A phenylalanine on a β-strand, surrounded by other nonpolar side chains, is the landmark of this site on the ester cyclase of Streptomyces albus. The binder is a nanobody. The complexes described here are computer models and the binding outcomes are predictions drawn from them; neither is measured.

The target sequence is: MNDRRFSDLDESVQDELTYNDKVLTRQEYADMIAADIKAVPDLRFDAHLLLTDDDIVACRLWFDCTPTGTLFGQTPTGRRISFGEHVFYRFRAGRIAQVWSLIDRDAVATQLTG

The starting nanobody is: QVQLQESGGGLVQAGGSLRLSCAASGNIASNFEMGWYRQAPGKEREFVAAIRLGIYTNYADSVKGRFTISRDNAKNTVYLQMNSLKPEDTAVYYCASNLGKYWGQGTQVTVSS

Backbone model:
């Protein structure tokens, strides 16, 4: 069983951050992550590539799950899917200040639609 | 360069607890992902737990519910709280960062029955 923890968000994320150029509060960011967890309770997270330079992190994340709720606009079908996310983080004063996330939504849609 | 220093290993009876610590050099971005692996004699090194800045934690099935990974960003230190220890947990525990690009020297954990 894969678990996600929010226990250190106050220490890990700025009070406000940009997510794909949109300003979010820390709580809005946490709520977004929590909604994803609810839709895919068996979600497995894996980092396939992680590069760092100064205050920037770039990584490729790999997800494997069987969605039970709507995920990225797609209705669950009972099928197991896998997909990637490419994400950049920029830090300020030791906390996440910017996130640029690109999820392979076409892979999700293809695996879930018939 | 990231340097990792583990501490907190030792001998404990089955059912007991230990807390491992891993102090890391570098900044928070260079230690975005940190984790613990272990290697028992005659076995390959296996994943135990990982943390990505407190946003995401992941555990091996064999330790879920018994081990907790956490991070103190101010000290750039990651902890592994190990409860309900079993003889099967006996191993050298290694701290790692950046998906195993950097490794500590290891700390011995021995659980007697």
């Amino acid at each position: 069983m894969n678990d996600r923890r929010f226990s250190d968000l106050d220490e890990s994320v700025q009070d406000e951050l940009t997510y794909n150029d949109k300003v979010l509060t820390r709580q809005e960011y946490a709520d977004m992550i929590a909604a994803d967890i609810k839709a895919v309770p068996d979600l497995r997270f894996d980092a396939h590539l992680l590069l760092t330079d100064d205050d920037i992190v770039a990584c490729r994340l790999w997800f494997d799950c069987t969605p039970t709720g709507t995920l990225f606009g797609q209705t669950p079908t009972g099928r197991r899917i896998s997909f990637g996310e490419h994400v950049f983080y920029r830090f300020r004063a030791g906390r996440i200040a910017q996130v640029w996330s690109l999820i392979d939504r076409d892979a999700v849609a293809t695996q879930l639609t018939g | 360069q990231v340097q990792l220093q583990e501490s907190g290993g030792g001998l404990v009876q089955a059912g007991g607890s230990l807390r491992l610590s891993c102090a890391a050099s570098g900044n928070i971005a260079s230690n975005f992902e940190m984790g613990w692996y272990r290697q028992a004699p005659g076995k390959e090194r296996e994943f135990v737990a990982a943390i990505r800045l407190g946003i995401y934690t992941n555990y091996a099935d064999s330790v879920k519910g018994r081990f907790t990974i956490s991070r103190d960003n101010a000290k750039n230190t990651v902890y592994l709280q190990m409860n309900s220890l079993k003889p099967e947990d006996t191993a050298v525990y290694y701290c790692a960062s950046n998906l195993g690009k950097y490794w500590g020297q290891g700390t011995q954990v021995t659980v007697s029955s």

Numbering runs sequentially along each chain, without an antibody scheme. The landmark is target F91, against which the nanobody initially sets I28, A29 and F32 of CDR1 and L53 of CDR2. Elsewhere, Y56 of CDR2 meets target R4 and F45, and L99 of CDR3 lies along target residues A47 to L50. Each candidate is made from, and compared with, the parent, meaning the best design so far. All substitutions are in the nanobody.

With F32S, G54N, N58V and Y59L, predicted binding weakens sharply. No reliable pose emerges, so the new contacts are unknown. In the parent, F32 rests on target L50, V57, Y89 and F91, while the other three positions contribute little contact. Exchanging that ring for a small polar serine is the likeliest cause, though it is not tested alone.

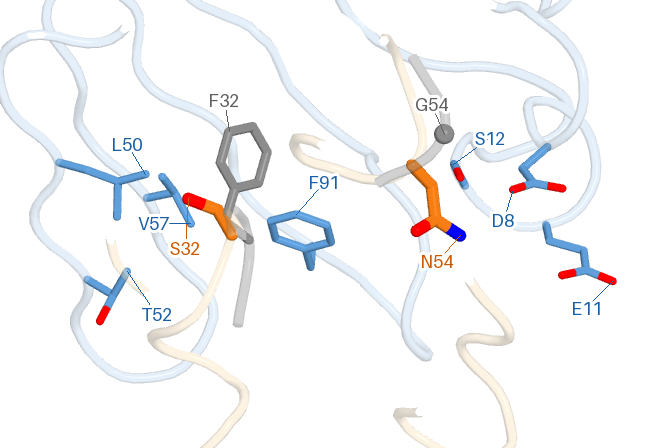
F32S and G54N are laid onto the parent's pose, with old side chains gray, new ones orange, and target residues including S12, V57 and F91 blue. Here and below, any dashes link polar atoms that lie close in one sampled model; a bond that most other predictions lack is treated as absent in the text.

For the L53V candidate, binding to the target probably improves. Leucine touches target F91 and makes a backbone hydrogen bond to target S12. The shorter valine meets both F91 and I96 of the target, and the bond to S12 passes to nanobody G54. Framework D61 also gains a salt bridge with target R44, while nanobody Y56 leaves target R4, suggesting a modest reseating. This candidate becomes the parent.

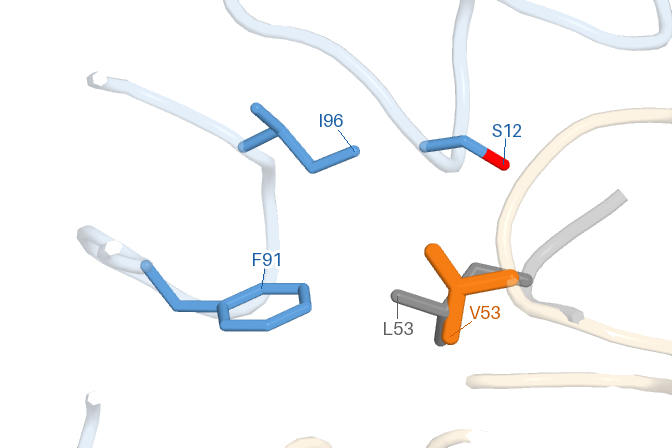
L53V is shown with target S12, F91 and I96.

The candidate carrying V53I and L99H is predicted to bind worse and is dropped. Isoleucine takes back the bond to target S12 but loses target F91. Histidine hydrogen-bonds to the backbone of target A47 while giving up leucine's contacts with target L49 and L50. Either loss of nonpolar packing could be responsible.

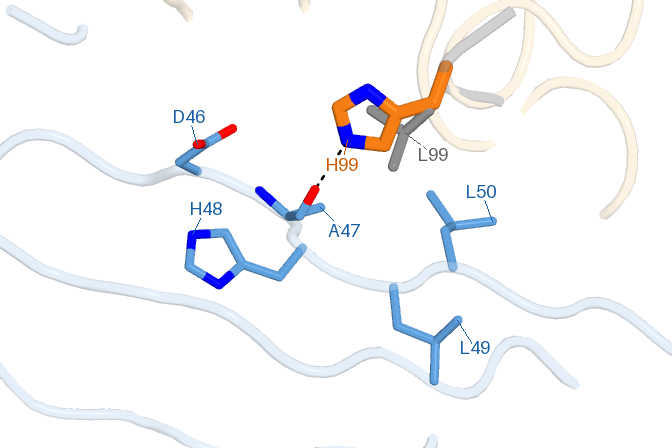
L99H is shown beside target residues D46 to L50.

Given V53N and N98E, affinity for the target will probably decrease. Asparagine stays against target F91 and I96 and takes over the bond to target S12, while glutamate adds a hydrogen bond to target T52. Stripping water from these polar groups beside nonpolar surfaces may cost more than the added bond repays.

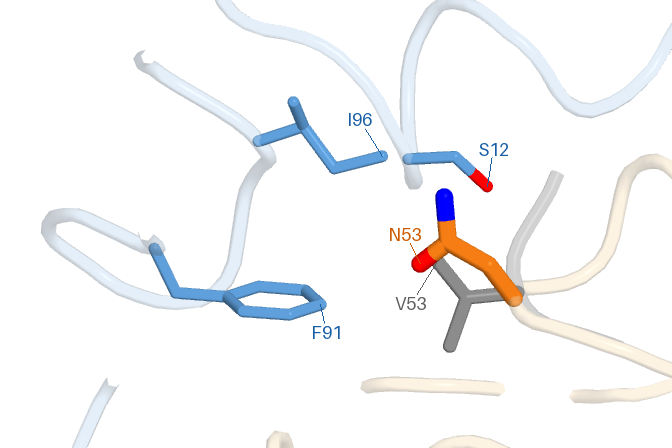
V53N is shown with target S12, F91 and I96.

With F32W and Y56G, modelled binding holds steady, and the parent is retained. Tryptophan keeps all of phenylalanine's partners and adds target C59. Glycine surrenders tyrosine's packing on target I33 and F45, although nanobody I55 moves onto the latter. The salt bridge to target R44 also disappears, so gains and losses may cancel.

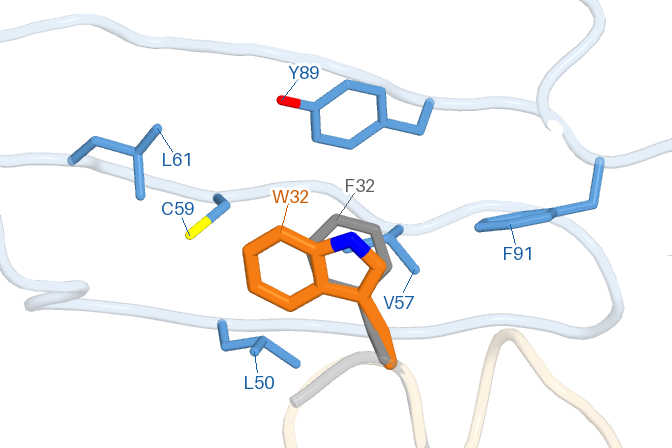
F32W is shown among target L50, V57, C59, Y89 and F91.

For the candidate with S30Y, F32S, Y56F and L99G, binding probably deteriorates severely. The model cannot place it with confidence. Two substantial nonpolar contacts are removed together, F32 from the patch around target F91 and L99 from target A47, L49 and L50, which plausibly leaves too little to anchor the nanobody.

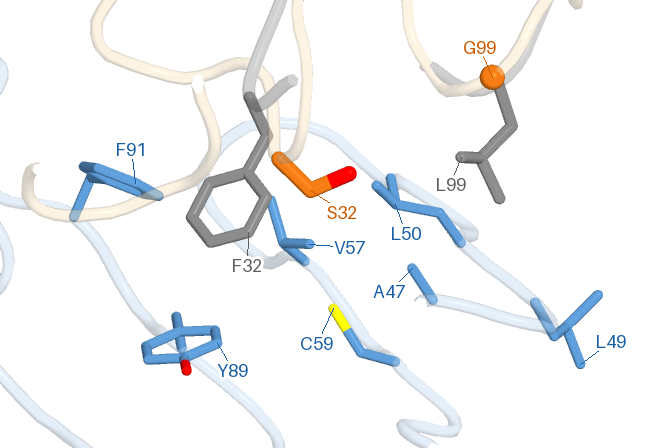
F32S and L99G are laid onto the parent's pose near target A47, L50, Y89 and F91.

The V53T candidate is set aside, with weaker predicted binding. Threonine has nearly the shape of valine but carries a hydroxyl in place of a methyl. It keeps target F91 and loses target I96, and the salt bridge to target R44 lapses. This single substitution suggests that a polar group suits the spot poorly.

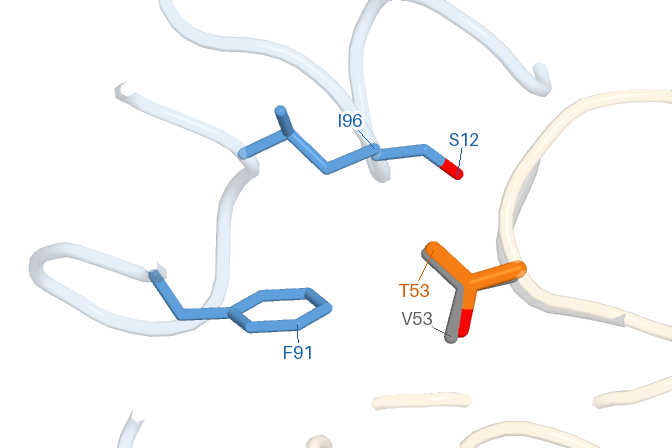
V53T is shown with target S12, F91 and I96.

In the event of N31L and L99N, affinity will probably fall. L31 gains contact with target F91, while N99 trades leucine's packing for a hydrogen bond to the backbone of target A47. The pose also shifts: nanobody A29 leaves target D55 and F91, and nanobody I28 moves from target G94 toward T52, D55 and V57. Neither substitution can be blamed alone.

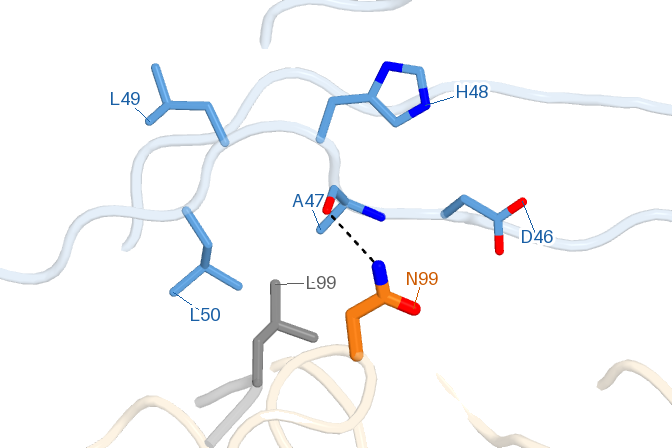
L99N is shown beside target residues D46 to L50.

With R52M and T57I, computed binding improves, and both are carried forward. Methionine lies against target L61 as arginine does, but brings no charge to that nonpolar neighbour, which may be the benefit. I57 only grazes target R4. The contacts themselves do not explain the gain, since packing on target I96 and the salt bridge to target R44 are lost.

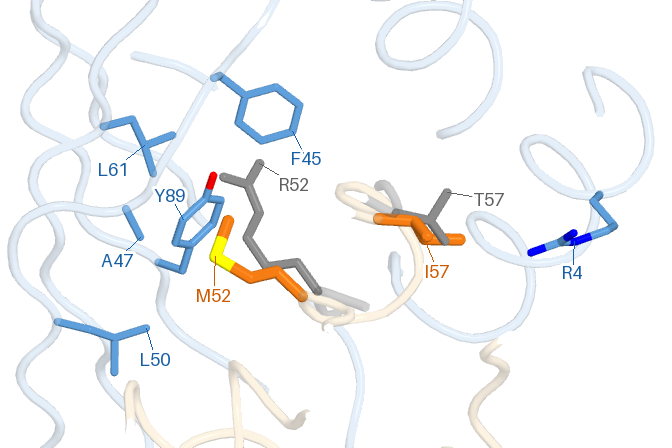
T57I and R52M are shown with target R4, F45, L61 and Y89.

For the candidate combining E33L, G54A, N98G and L99N, binding probably strengthens, making it the new parent. Where glutamate only brushes target L50, leucine rests on both F45 and L50. A54 meets target D8, and nanobody M52 and Y56 extend their packing, the former to target F45 and the latter to target L43 and F63. CDR3 gives up most of its packing, with N99 bonding to the backbone of target A47. Since L99N also occurs in a rejected candidate, its value may depend on context, here a fuller nonpolar cluster around target F45.

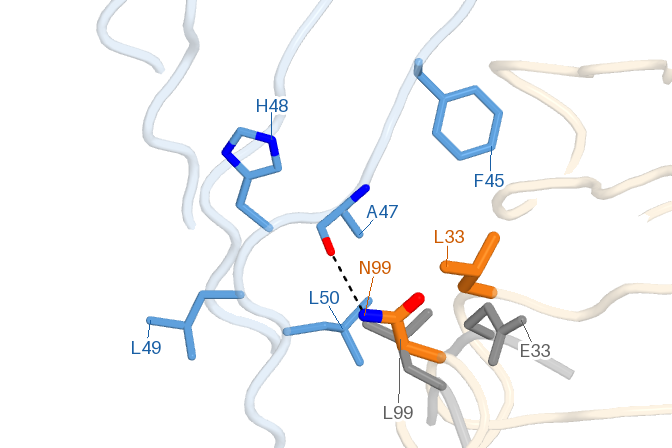
L99N and E33L are shown with target F45, A47 and L50.

The candidate with F32V, A54N and N58I is expected to bind worse and is discarded. Valine touches target L50 and V57 but falls short of the ring's partners C59, Y89 and F91. I58 forfeits asparagine's hydrogen bond to the backbone of target F45. A new bond from N54 to target S12 apparently does not compensate.

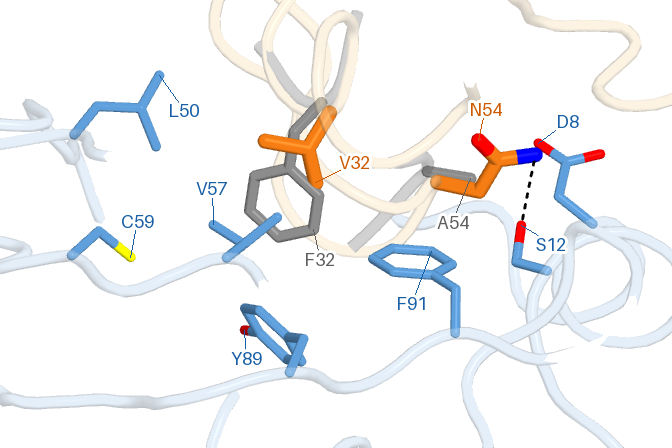
F32V and A54N are shown with target D8, S12, V57, Y89 and F91.

Given N27Y, I28Y and S30A, affinity will probably decrease. Y27 exchanges a hydrogen bond to the backbone of target D54 for one to target T52. Y28 keeps target G94 but loses target F91, perhaps because its ring fits less well than isoleucine. Position 30 remains marginal to the interface.

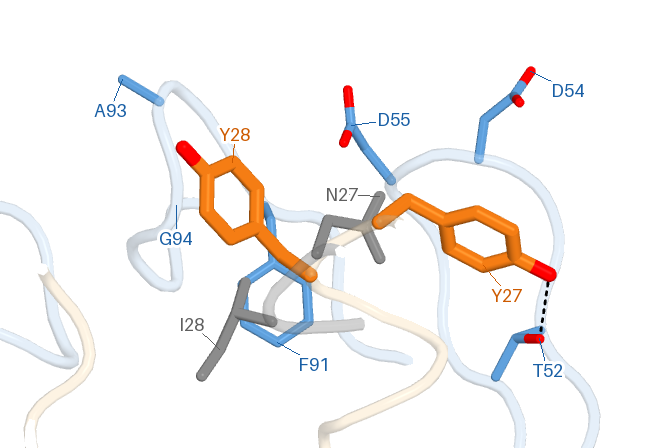
I28Y and N27Y are shown with target T52, D54, F91 and G94.

With I55F, predicted binding holds steady, and the parent stays. The backbone hydrogen bond moves from target R4 to R5, and the ring reaches target L9, V13, Y29 and I96. The contacts do not reveal why so much added packing brings no advantage.

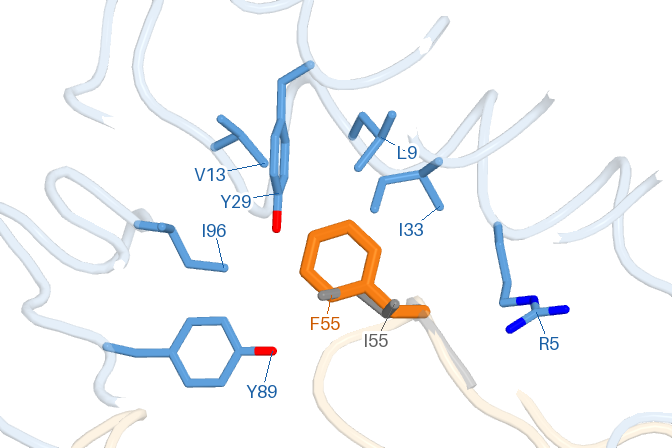
I55F is shown among target R5, L9, V13, Y29 and I96.

For the candidate with M52L, V53G and A54L, binding probably improves. L52 preserves methionine's contacts with target F45 and L61. Valine 53 by now only skims target S12, so glycine sacrifices little, and L54 spans target D8 and S12 where alanine reaches only D8. Nanobody F32, I55 and Y56 gain target I96, Y89 and L61, respectively. Moving bulk from position 53 to 54 may let the loop settle closer, and all three substitutions pass into the parent.

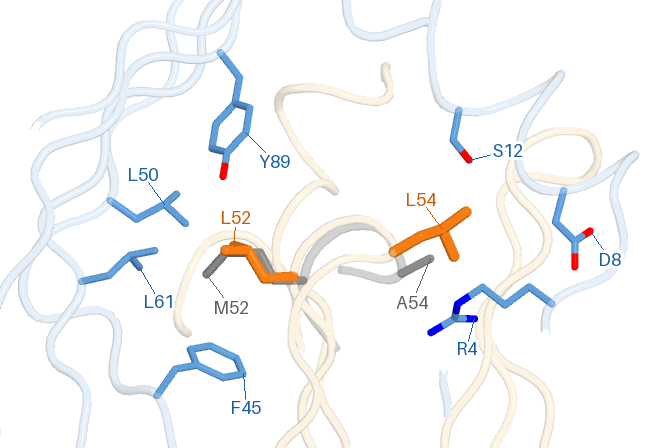
A54L and M52L are shown with target D8, S12, F45 and L61.

The candidate bearing A50L, I51K, L54I and I57G is dropped, its modelled binding being weaker. The new leucine gains target F45, but I54 swaps target D8 for L9, G57 releases target M1, and nanobody I55 loses target Y89. Lysine adds a charge while making little contact. Several small penalties may be accumulating.

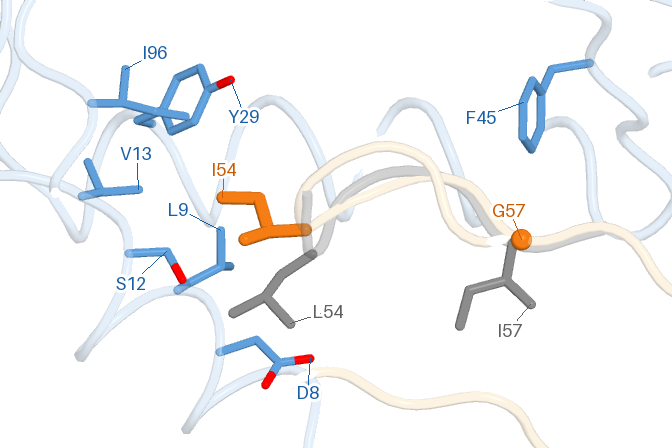
L54I and I57G are shown with target D8, L9, S12 and F45.

In the event of I28R, F32M and I55V, affinity will probably decline. Arginine retains isoleucine's packing and adds hydrogen bonds to the backbone of target E11 and G94. However, methionine loses target I96, and valine exchanges target Y89 for I37. Poorer coverage of the strands' nonpolar face may outweigh the new bonds.

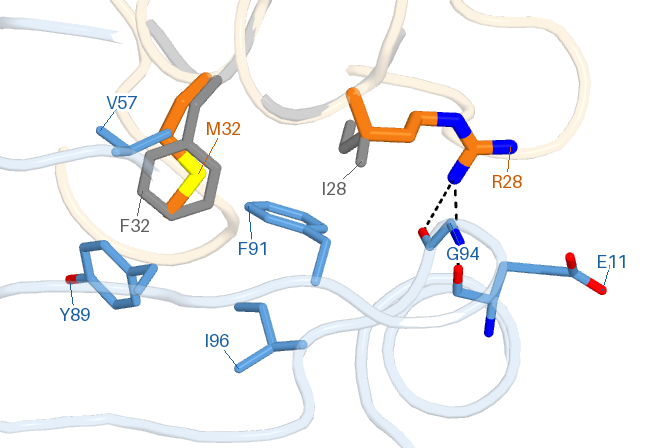
F32M and I28R are shown with target E11, Y89, F91, G94 and I96.

The best design overall carries E33L, R52L, L53G, G54L, T57I, N98G and L99N, and is predicted to bind far better than the starting nanobody, with a confidently modelled interface.

Its sequence is: QVQLQESGGGLVQAGGSLRLSCAASGNIASNFLMGWYRQAPGKEREFVAAILGLIYINYADSVKGRFTISRDNAKNTVYLQMNSLKPEDTAVYYCASGNGKYWGQGTQVTVSS

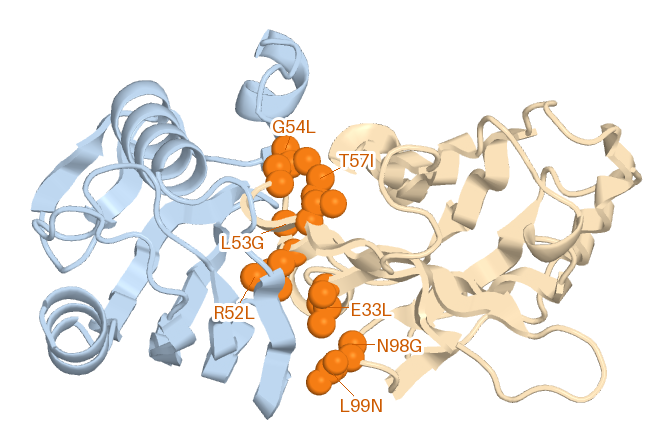
The whole complex is shown with the target pale blue, the nanobody pale orange, and side chains that differ from the start as orange spheres.

The predictions favor a binder that covers two nonpolar patches. Around target V57, Y89, F91 and I96, they favor an aromatic residue at nanobody position 32, supported by I28 and A29. Around target F45 and L61, they favor uncharged, leucine-like side chains at nanobody positions 33 and 52, alongside Y56. Glycine at 53 paired with leucine at 54 suits the helix bearing target D8 and S12. Nanobody asparagines 27, 58 and 99 supply hydrogen bonds to the target backbone, and framework D61 pairs with target R44.

Most of these preferences are inferred from grouped substitutions. Within that limit, the predictions argue against replacing the ring at position 32 with a small or nonaromatic side chain, against polar side chains at 53, and against buying extra hydrogen bonds at the expense of packing around target F91.